# Designing an antibody against the acidic helical face of vibriobactin-specific isochorismatase

The surface covered here is a mostly helical face, with loops between the helices. It is rich in aspartate and glutamate, and small greasy patches and two histidines sit among the acids. A binder therefore has two jobs: answer the negative charge, and fill the patches that charge does not reach. The target is vibriobactin-specific isochorismatase from Rhodobacterales, and the sequence used may be only one domain of it. The binder is an antibody Fv, a heavy and a light variable domain. Every structure and every outcome below is a model's opinion of the interface; nothing was measured at the bench.

Target sequence: MTGQLTLEIMRRDIAEALRMPPEEIADDNHLGDLGLDSVALMQLLMRWEELQPSIEPAHLYEAETLAEWWAIVQAGRA

Starting binder: VH: EVQLVESGGGLVQPGGSLRLSCAASGFTFSDFNMHWVRQAPGKGLEWVARIRNVANIINYADSVKGRFTISADTSKNTAYLQMNSLRAEDTAVYYCARNVKLGLRLFILYWGQGTLVTVSS VL: DIQMTQSPSSLSASVGDRVTITCRASQDISKYFAWYQQKPGKAPKLLIYSVDNLQSGVPSRFSGSGSGTDFTLTISSLQPEDFATYYCQQNRTSRYTFGQGTKVEIK

Predicted starting complex, target first:
């Protein structure tokens, strides 16, 4: 069974990309402030689209925070 | 080409209401944040509100919170600003605007031509 | 909210002059900052994003510098089309704020 994309999966994946502990990534941190570059961002979006194909990568690309990303993921679950 | 066209401005009495519209074209409306920015006559720019309709992500300036409501209808490619309990200090040209991502941050790049709201007795 | 304060509020200059406009943020905004130009009767135009990156189509006589709380817009040789009002803006937070503007007038 494919796993459902969760906020904690997204936080963990961001943490891995940045080589940071997940607990240091706050929901309202801007991802660029954490050091996430455009290549890493696109790789994360591709990975998350595989887990939840209803995600529109363009929607996530224009968001700046984990909280915004999560809100968009949740909106796509209908 | 990206186009933003505001409408709905006019003269209204204090305490009244008005709804502004911003018709958008030339881009996939749901992909972007839409903003309202206003400018009182002879004064500077004041950011008013933003919406990301796909997830209903909304922010307001303190000066309008509780009185103004931003919304969007993606089927019509249109953003709205419902303005209630209008005051004289709300008199301004209201611009609709769209961001772009430059680097990893969002910057307002596209602006409409503006619509004038005059709040006067 | 983060307050943005520009200096001066207005200035008079001649074609060819070097013009400098400053902007101060009420707290550290790193490089999350932009400059806009506005001519009378027109919508604002993005000039510089992230402190020092010129937007497409902006002449190289415009430059930006600064970080943290203090930022500067420089026009190295003022041209007739540069007479306008200039605004700084922070995008550190989702609640954007603009400076009050600096009007650049012909002397």
């Amino acid at each position: 069974m494919t796993g459902q994309l969760t906020l904690e999966i997204m936080r963990r994946d961001i943490a891995e990309a940045l080589r940071m502990p997940p607990e240091e990534i706050a929901d309202d941190n801007h991802l660029g402030d954490l050091g996430l570059d455009s290549v890493a961002l696109m790789q994360l979006l591709m990975r998350w689209e595989e887990l939840q194909p209803s995600i529109e990568p363009a929607h996530l690309y224009e968001a700046e925070t984990l909280a915004e990303w999560w809100a968009i993921v949740q909106a796509g679950r209908a | 080409e990206v186009q933003l066209v505001e409408s709905g401005g006019g003269l209204v009495q204090p305490g009244g209401s008005l709804r502004l519209s911003c018709a958008a074209s030339g881009f996939t409306f749901s992909d972007f944040n839409m903003h309202w920015v206003r400018q009182a006559p002879g004064k500077g720019l004041e950011w008013v509100a933003r919406i990301r309709n796909v997830a209903n992500i909304i922010n307001y300036a303190d000066s309008v919170k509780g009185r103004f409501t931003i919304s969007a209808d993606t089927s019509k490619n249109t953003a709205y600003l419902q303005m209630n309990s209008l005051r004289a200090e709300d008199t301004a040209v209201y611009y609709c605007a769209r961001n772009v991502k430059l680097g990893l941050r969002l910057f307002i790049l596209y602006w409409g031509q503006g619509t004038l709201v005059t709040v006067s007795s | 909210d983060i307050q943005m304060t520009q200096s001066p509020s207005s200035l008079s200059a001649s074609v060819g002059d070097r013009v400098t406009i400053t902007c101060r943020a009420s707290q550290d905004i790193s490089k999350y900052f932009a400059w806009y130009q506005q001519k009378p009767g027109k919508a604002p135009k993005l000039l510089i994003y992230s402190v020092d990156n010129l937007q497409s189509g902006v002449p190289s006589r415009f430059s930006g510098s600064g970080s943290g709380t203090d930022f500067t817009l420089t026009i190295s040789s003022l041209q007739p089309e540069d007479f306008a009002t200039y605004y700084c803006q922070q995008n550190r937070t989702s609640r954007y704020t603009f400076g009050q503007g600096t009007k650049v007038e012909i002397k």

Residues are numbered sequentially along each chain, with H: for the heavy chain and L: for the light; target residues are named as such. In the starting model, H:Arg50 pairs with target Glu68, while H:Arg105 and L:Arg92 pair with target Asp33. H:Arg52 lies over target His59, H:Ala55 and H:Ile57 cover the patch around target Ala71, and H:Leu106 rests on target Glu62 and Glu64. Each trial is compared with the baseline, the best design so far.

Trial 1. The mutation is H:Leu104→Asp, in CDR-H3. In the baseline, Leu104 rests on target Gly32 and Asp37. The mutant is a poorer predicted binder, so Leu104 stays. The model does not place Asp104 with any confidence. A likely reason is that a negative side chain replaces a greasy one close to the target's own Asp37.

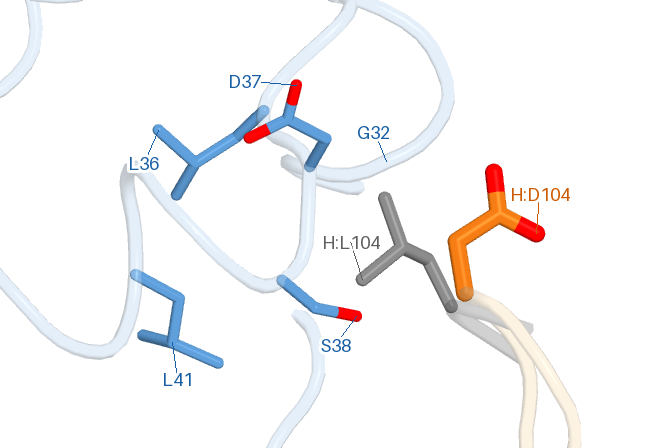
H:Leu104→Asp near target Gly32, Leu36, Asp37, Ser38 and Leu41, with the old side chain gray, the new one orange and the target's residues blue. Here and below, any dashes link polar atoms that lie close in one sampled model; a bond that most other predictions lack is treated as absent in the text.

Trial 2. Two mutations come together: H:Phe32→His in CDR-H1 and H:Leu104→Met in CDR-H3. Phe32 lies against target Glu62, and Leu104 covers target Gly32 and Asp37. Predicted affinity is higher, and both mutations join the baseline. His32 keeps its contact with Glu62 and adds a hydrogen bond, while Met104 now also reaches target Leu36 and Leu41. Some contacts elsewhere disappear, including a hydrogen bond from H:Asp31 to target His59. A polar ring beside an acid and a longer greasy chain in a greasy patch both make sense, but the pair cannot be separated.

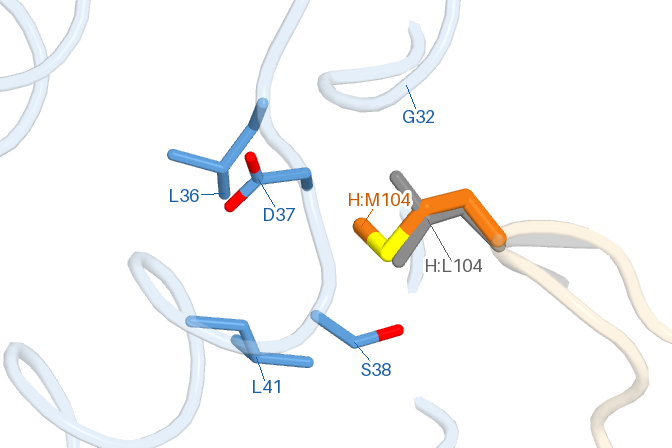
H:Leu104→Met beside target Gly32, Leu36, Asp37, Ser38 and Leu41.

Trial 3. Three CDR-H3 mutations are made at once: H:Lys101→Pro, H:Arg105→Leu and H:Leu106→Phe. Lys101 hydrogen-bonds to the backbone of target Tyr61 and rests on its ring, Arg105 forms a salt bridge with target Asp33, and Leu106 lies against target Glu62 and Glu64. The triple mutant is expected to be a far weaker binder, and the baseline stands. None of the three new side chains is confidently placed. The set removes two positive charges from a loop facing acids, which probably hurts, though no single mutation can be blamed.

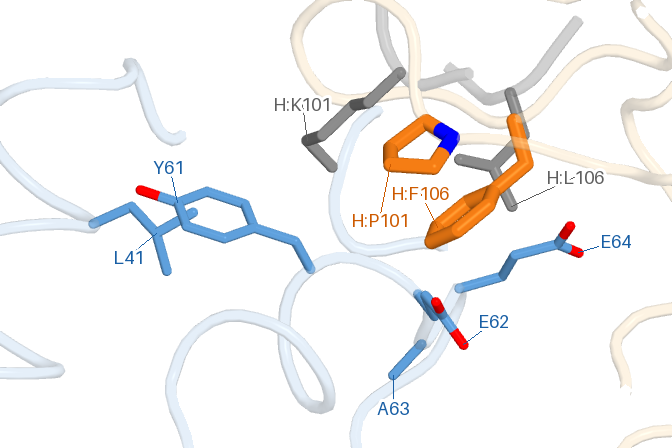
H:Leu106→Phe and H:Lys101→Pro near target Leu41, Tyr61, Glu62, Ala63 and Glu64.

Trial 4. The mutation is L:Tyr32→Thr, in CDR-L1. Tyr32 hydrogen-bonds to target Asp33 and lies against it. The mutant is a better predicted binder, and Thr32 is carried forward. Yet Thr32 makes no lasting contact with the target, and L:Arg92 loses a backbone hydrogen bond to target His30. The contacts do not explain the gain.

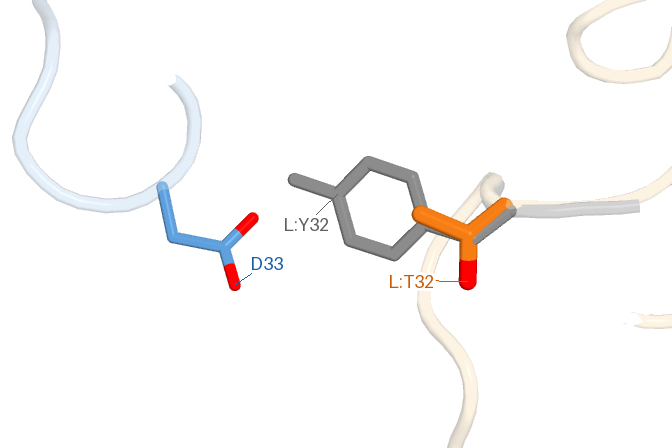
L:Tyr32→Thr near target Asp33.

Trial 5. The mutation is H:Gly103→Pro, in CDR-H3. Gly103 only grazes target Ser38. Predicted affinity is much lower, and Gly103 is retained. Pro103 has no confident placement. Glycine is the most flexible residue and proline the most rigid, so the loop may no longer take the shape its neighbors need.

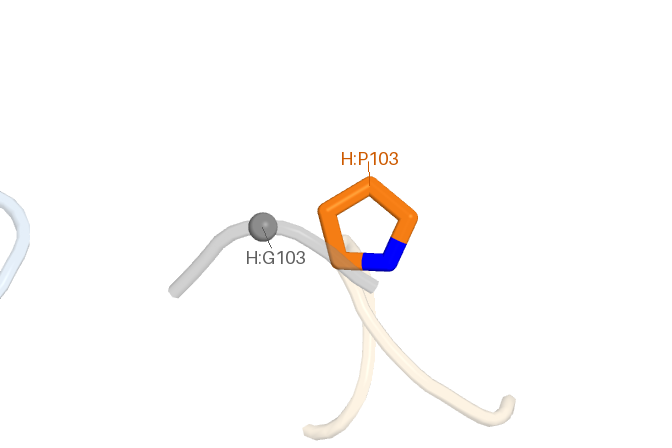
H:Gly103→Pro, with no target residue close enough to be drawn.

Trial 6. The mutation is H:Ser30→Leu, in CDR-H1. Ser30 hydrogen-bonds to target His59. The mutant is predicted to bind about as well as the baseline, which keeps Ser30. Leu30 swaps the hydrogen bond for greasy contact with the same histidine. Nearby, H:Arg52 gives up the backbone of His59 for the backbone of target Glu62 and a salt bridge with target Glu68. These exchanges may roughly cancel.

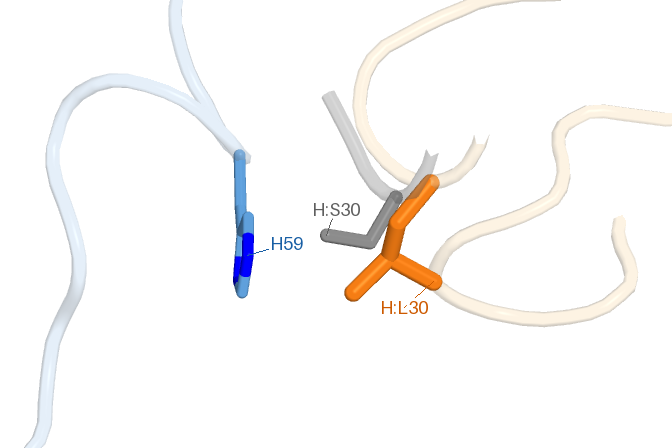
H:Ser30→Leu beside target His59.

Trial 7. The mutation is H:Val100→Lys, in CDR-H3. Val100 has only a marginal contact with target Glu62. The mutant is expected to be a much weaker binder, so Val100 remains. Lys100 is not confidently placed. A positive charge near a glutamate might have been expected to help, so the contacts leave this loss unexplained.

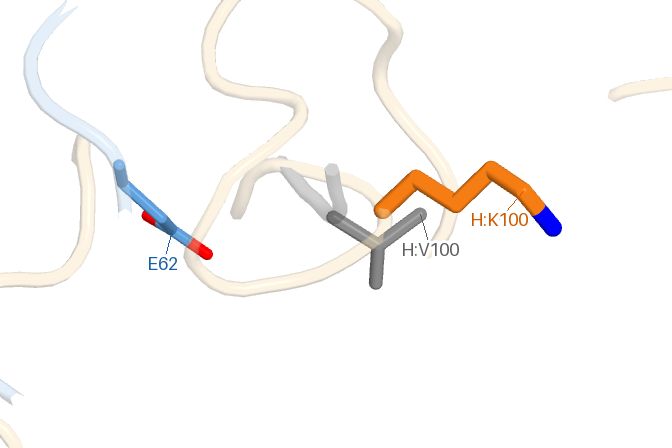
H:Val100→Lys near target Glu62, with the variant laid onto the earlier design's pose.

Trial 8. Two CDR-H2 mutations are combined: H:Arg52→Tyr and H:Val54→Lys. Arg52 hydrogen-bonds to the backbone of target His59, and both side chains rest on target His59 and Ile72. Together they make a far poorer predicted binder, and neither is kept. Tyr52 preserves the hydrogen bond and touches target Glu62, Ala63 and Ile72, but Lys54 no longer reaches Ile72. H:Ser30 also loses its hydrogen bond to His59. Lysine is a poor match for greasy Ile72, which may contribute, but the two effects are not separated.

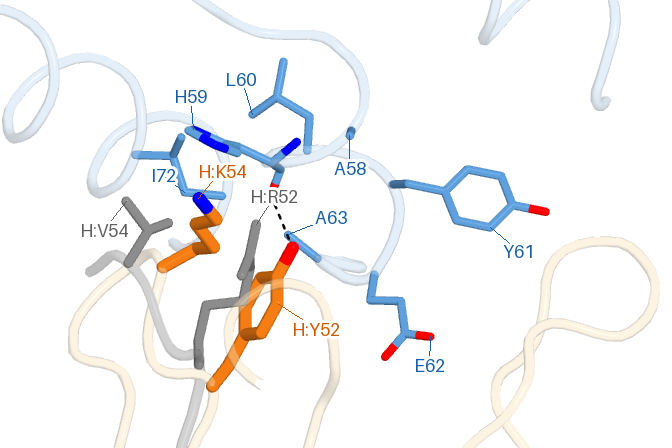
H:Arg52→Tyr and H:Val54→Lys near target Ala58, His59, Leu60, Tyr61, Glu62, Ala63 and Ile72.

Trial 9. The mutation is H:Arg52→Asp, alone this time. Arg52 has the same contacts as before, with target His59 and Ile72. Predicted affinity drops sharply, and Arg52 stays. Asp52 has no dependable position in the model. Reversing the charge on a surface this acidic probably creates repulsion, and the shorter side chain reaches less.

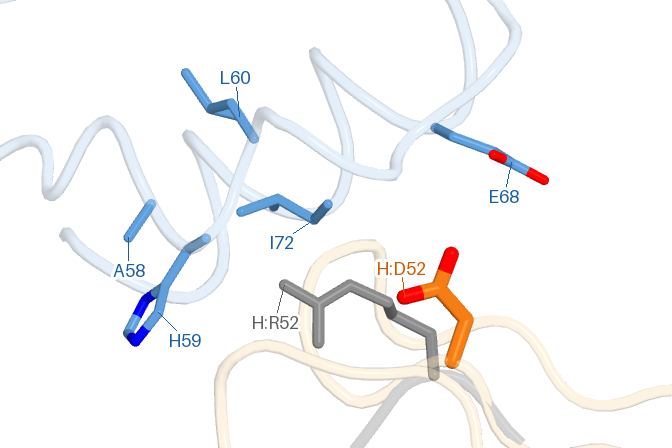
H:Arg52→Asp near target Ala58, His59, Leu60, Glu68 and Ile72, with the variant laid onto the earlier design's pose.

Trial 10. The mutation is H:Asn99→Thr, in CDR-H3. Asn99 makes only slight contact with target Glu62. The mutant is expected to be a stronger binder, and Thr99 enters the baseline. Its own contact is just as slight. The changes are next door: H:Asn33 gains hydrogen bonds to Glu62 from both backbone and side chain, while H:Leu106 loses its backbone hydrogen bond to target Glu64. Any benefit may be indirect, and the contacts do not settle it.

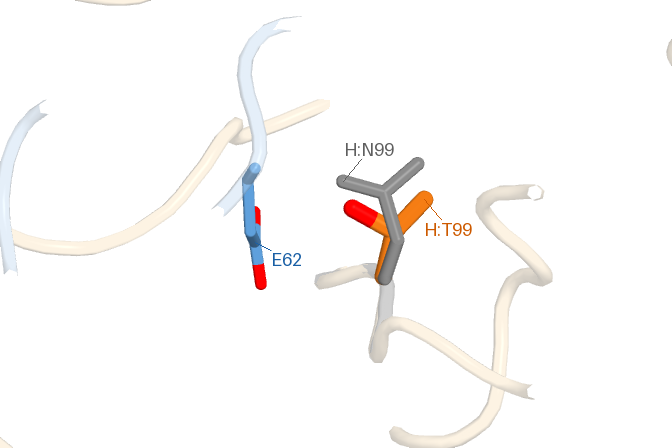
H:Asn99→Thr near target Glu62.

Trial 11. Three mutations are made together: H:Asp31→Asn and H:Asn33→Lys in CDR-H1, and L:Arg92→Lys in CDR-L3. Asp31 rests on target Ala58, Asn33 hydrogen-bonds to target Glu62, and Arg92 pairs with target Asp33. The triple mutant is a better predicted binder, and all three changes are carried forward. Lys33 forms salt bridges with target Glu64 and Glu68, and H:Arg50 gains one with Glu64. Asn31 and L:Lys92 keep the old contacts. The set removes a negative charge and adds a positive one opposite acids, a plausible reason for the gain, though the shares are unknown.

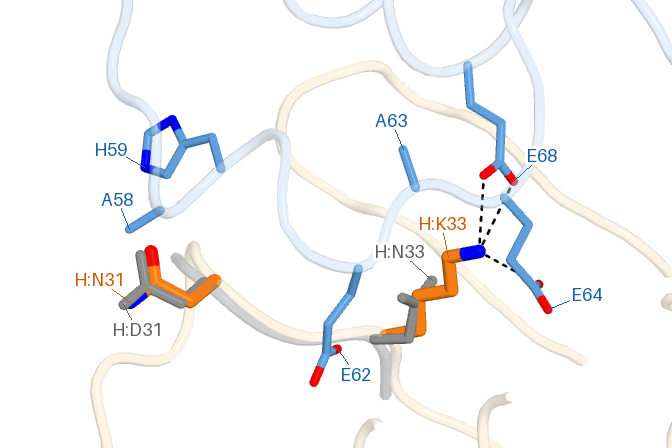
H:Asn33→Lys and H:Asp31→Asn near target Ala58, His59, Glu62, Ala63, Glu64 and Glu68.

Trial 12. The mutation is H:His32→Arg. His32 hydrogen-bonds to target Glu62 and lies against it. The mutant is a much poorer predicted binder, and His32 stays. Arg32 does form a salt bridge with Glu62, but the close packing is gone, and H:Ser30 no longer rests on target His59. Arginine's greater bulk may disturb this spot more than its charge helps.

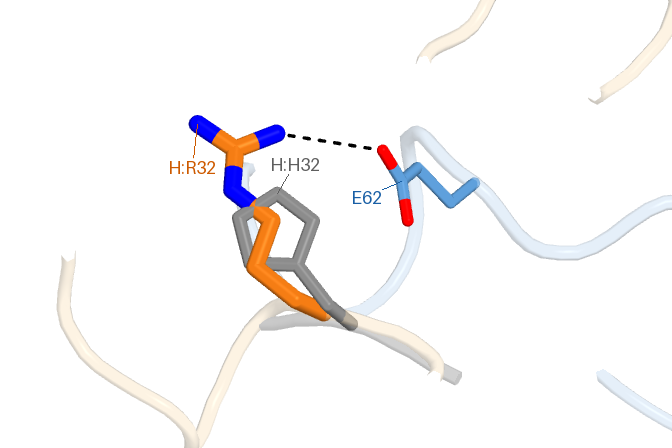
H:His32→Arg near target Glu62.

Trial 13. The mutation is H:Leu106→Val. Leu106 rests on target Glu62 and Glu64. Predicted affinity is far lower, so Leu106 is kept. Val106 still touches Glu62 and has a backbone hydrogen bond to Glu64, but its side chain no longer covers Glu64. H:Arg50 also loses its salt bridge there. The smaller side chain probably fills the space less well.

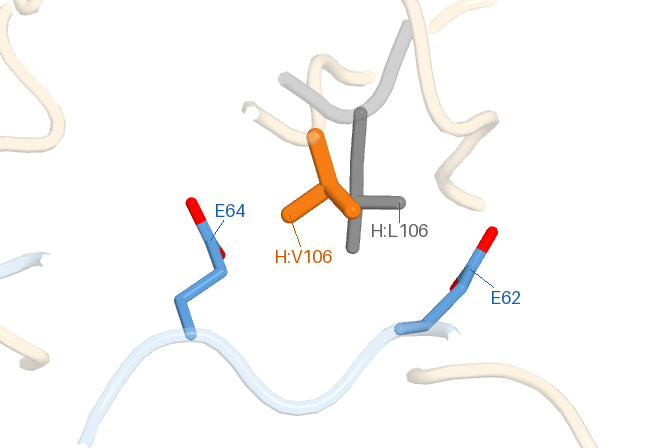
H:Leu106→Val near target Glu62 and Glu64.

Trial 14. Three mutations are combined: H:Ser30→Phe, H:His32→Leu and H:Arg105→Trp. Ser30 and His32 hydrogen-bond to target His59 and Glu62 respectively, while Arg105 hydrogen-bonds to target His30 and pairs with target Asp33. The triple mutant is expected to be a far weaker binder, and the baseline is unchanged. None of the new side chains is placed with confidence. Losing the positive charge opposite Asp33 is a likely factor, but the trial cannot isolate it.

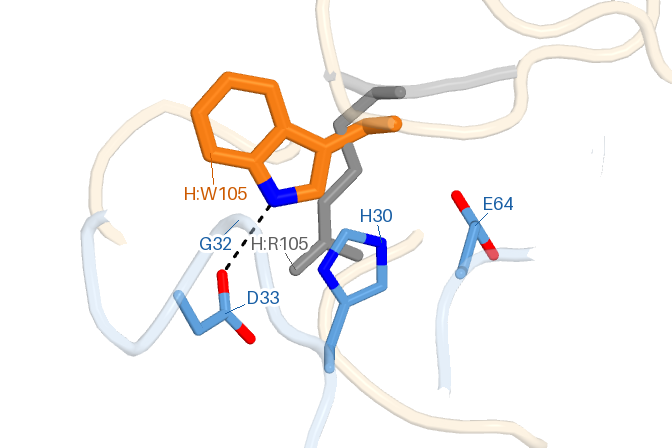
H:Arg105→Trp near target His30, Gly32, Asp33 and Glu64.

Trial 15. The mutation is H:Met104→Lys. Met104 rests on target Gly32, Leu36, Asp37 and Leu41. Predicted affinity falls steeply, and Met104 stays. Lys104 touches only Gly32, and L:Lys92 loses its salt bridge with target Asp33. A charged chain is probably a poor replacement for a greasy one beside the two leucines.

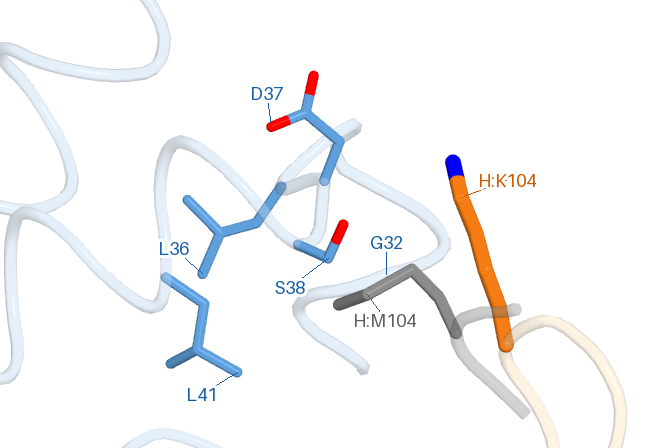
H:Met104→Lys near target Gly32, Leu36, Asp37, Ser38 and Leu41.

The overall best is therefore the design from Trial 11. It carries H:Asp31→Asn, H:Phe32→His, H:Asn33→Lys, H:Asn99→Thr, H:Leu104→Met, L:Tyr32→Thr and L:Arg92→Lys, and its predicted affinity is far higher than the starting design's.

Final binder: VH: EVQLVESGGGLVQPGGSLRLSCAASGFTFSNHKMHWVRQAPGKGLEWVARIRNVANIINYADSVKGRFTISADTSKNTAYLQMNSLRAEDTAVYYCARTVKLGMRLFILYWGQGTLVTVSS VL: DIQMTQSPSSLSASVGDRVTITCRASQDISKTFAWYQQKPGKAPKLLIYSVDNLQSGVPSRFSGSGSGTDFTLTISSLQPEDFATYYCQQNKTSRYTFGQGTKVEIK

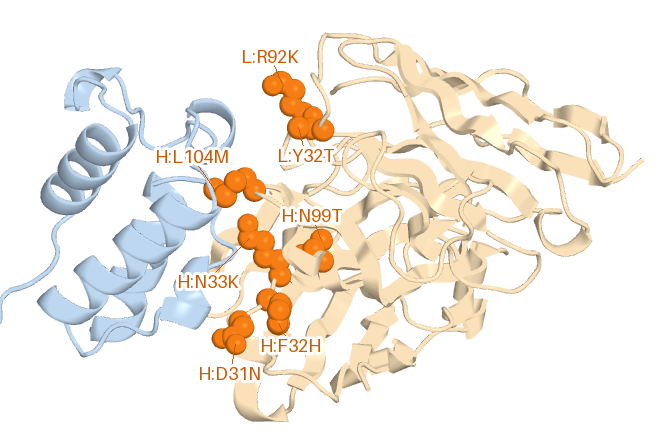
The whole final complex, with the target pale blue, the binder pale orange and the side chains that differ from the start shown as orange spheres.

What does this target want from a binder? The predictions favor positive side chains facing its acids: H:Lys33 and H:Arg50 toward target Glu64 and Glu68, and H:Arg105 and L:Lys92 toward Asp33. H:Arg52 matters too, since aspartate there is predicted to be very costly. Charge has to suit its place, however. H:104 calls for a greasy side chain against Leu36 and Leu41, and both aspartate and lysine do badly there in the model. H:106 favors leucine over the smaller valine. H:32 favors histidine over arginine beside Glu62, even though arginine forms a salt bridge. In CDR-H3, H:Gly103 and H:Val100 are best left alone despite their slight contacts. H:30 tolerates serine or leucine about equally. The gains from L:Thr32 and H:Thr99 are predicted without a clear cause in the contacts, and the evidence on H:101 and H:105 comes only from combined mutations, so those lessons deserve the most caution.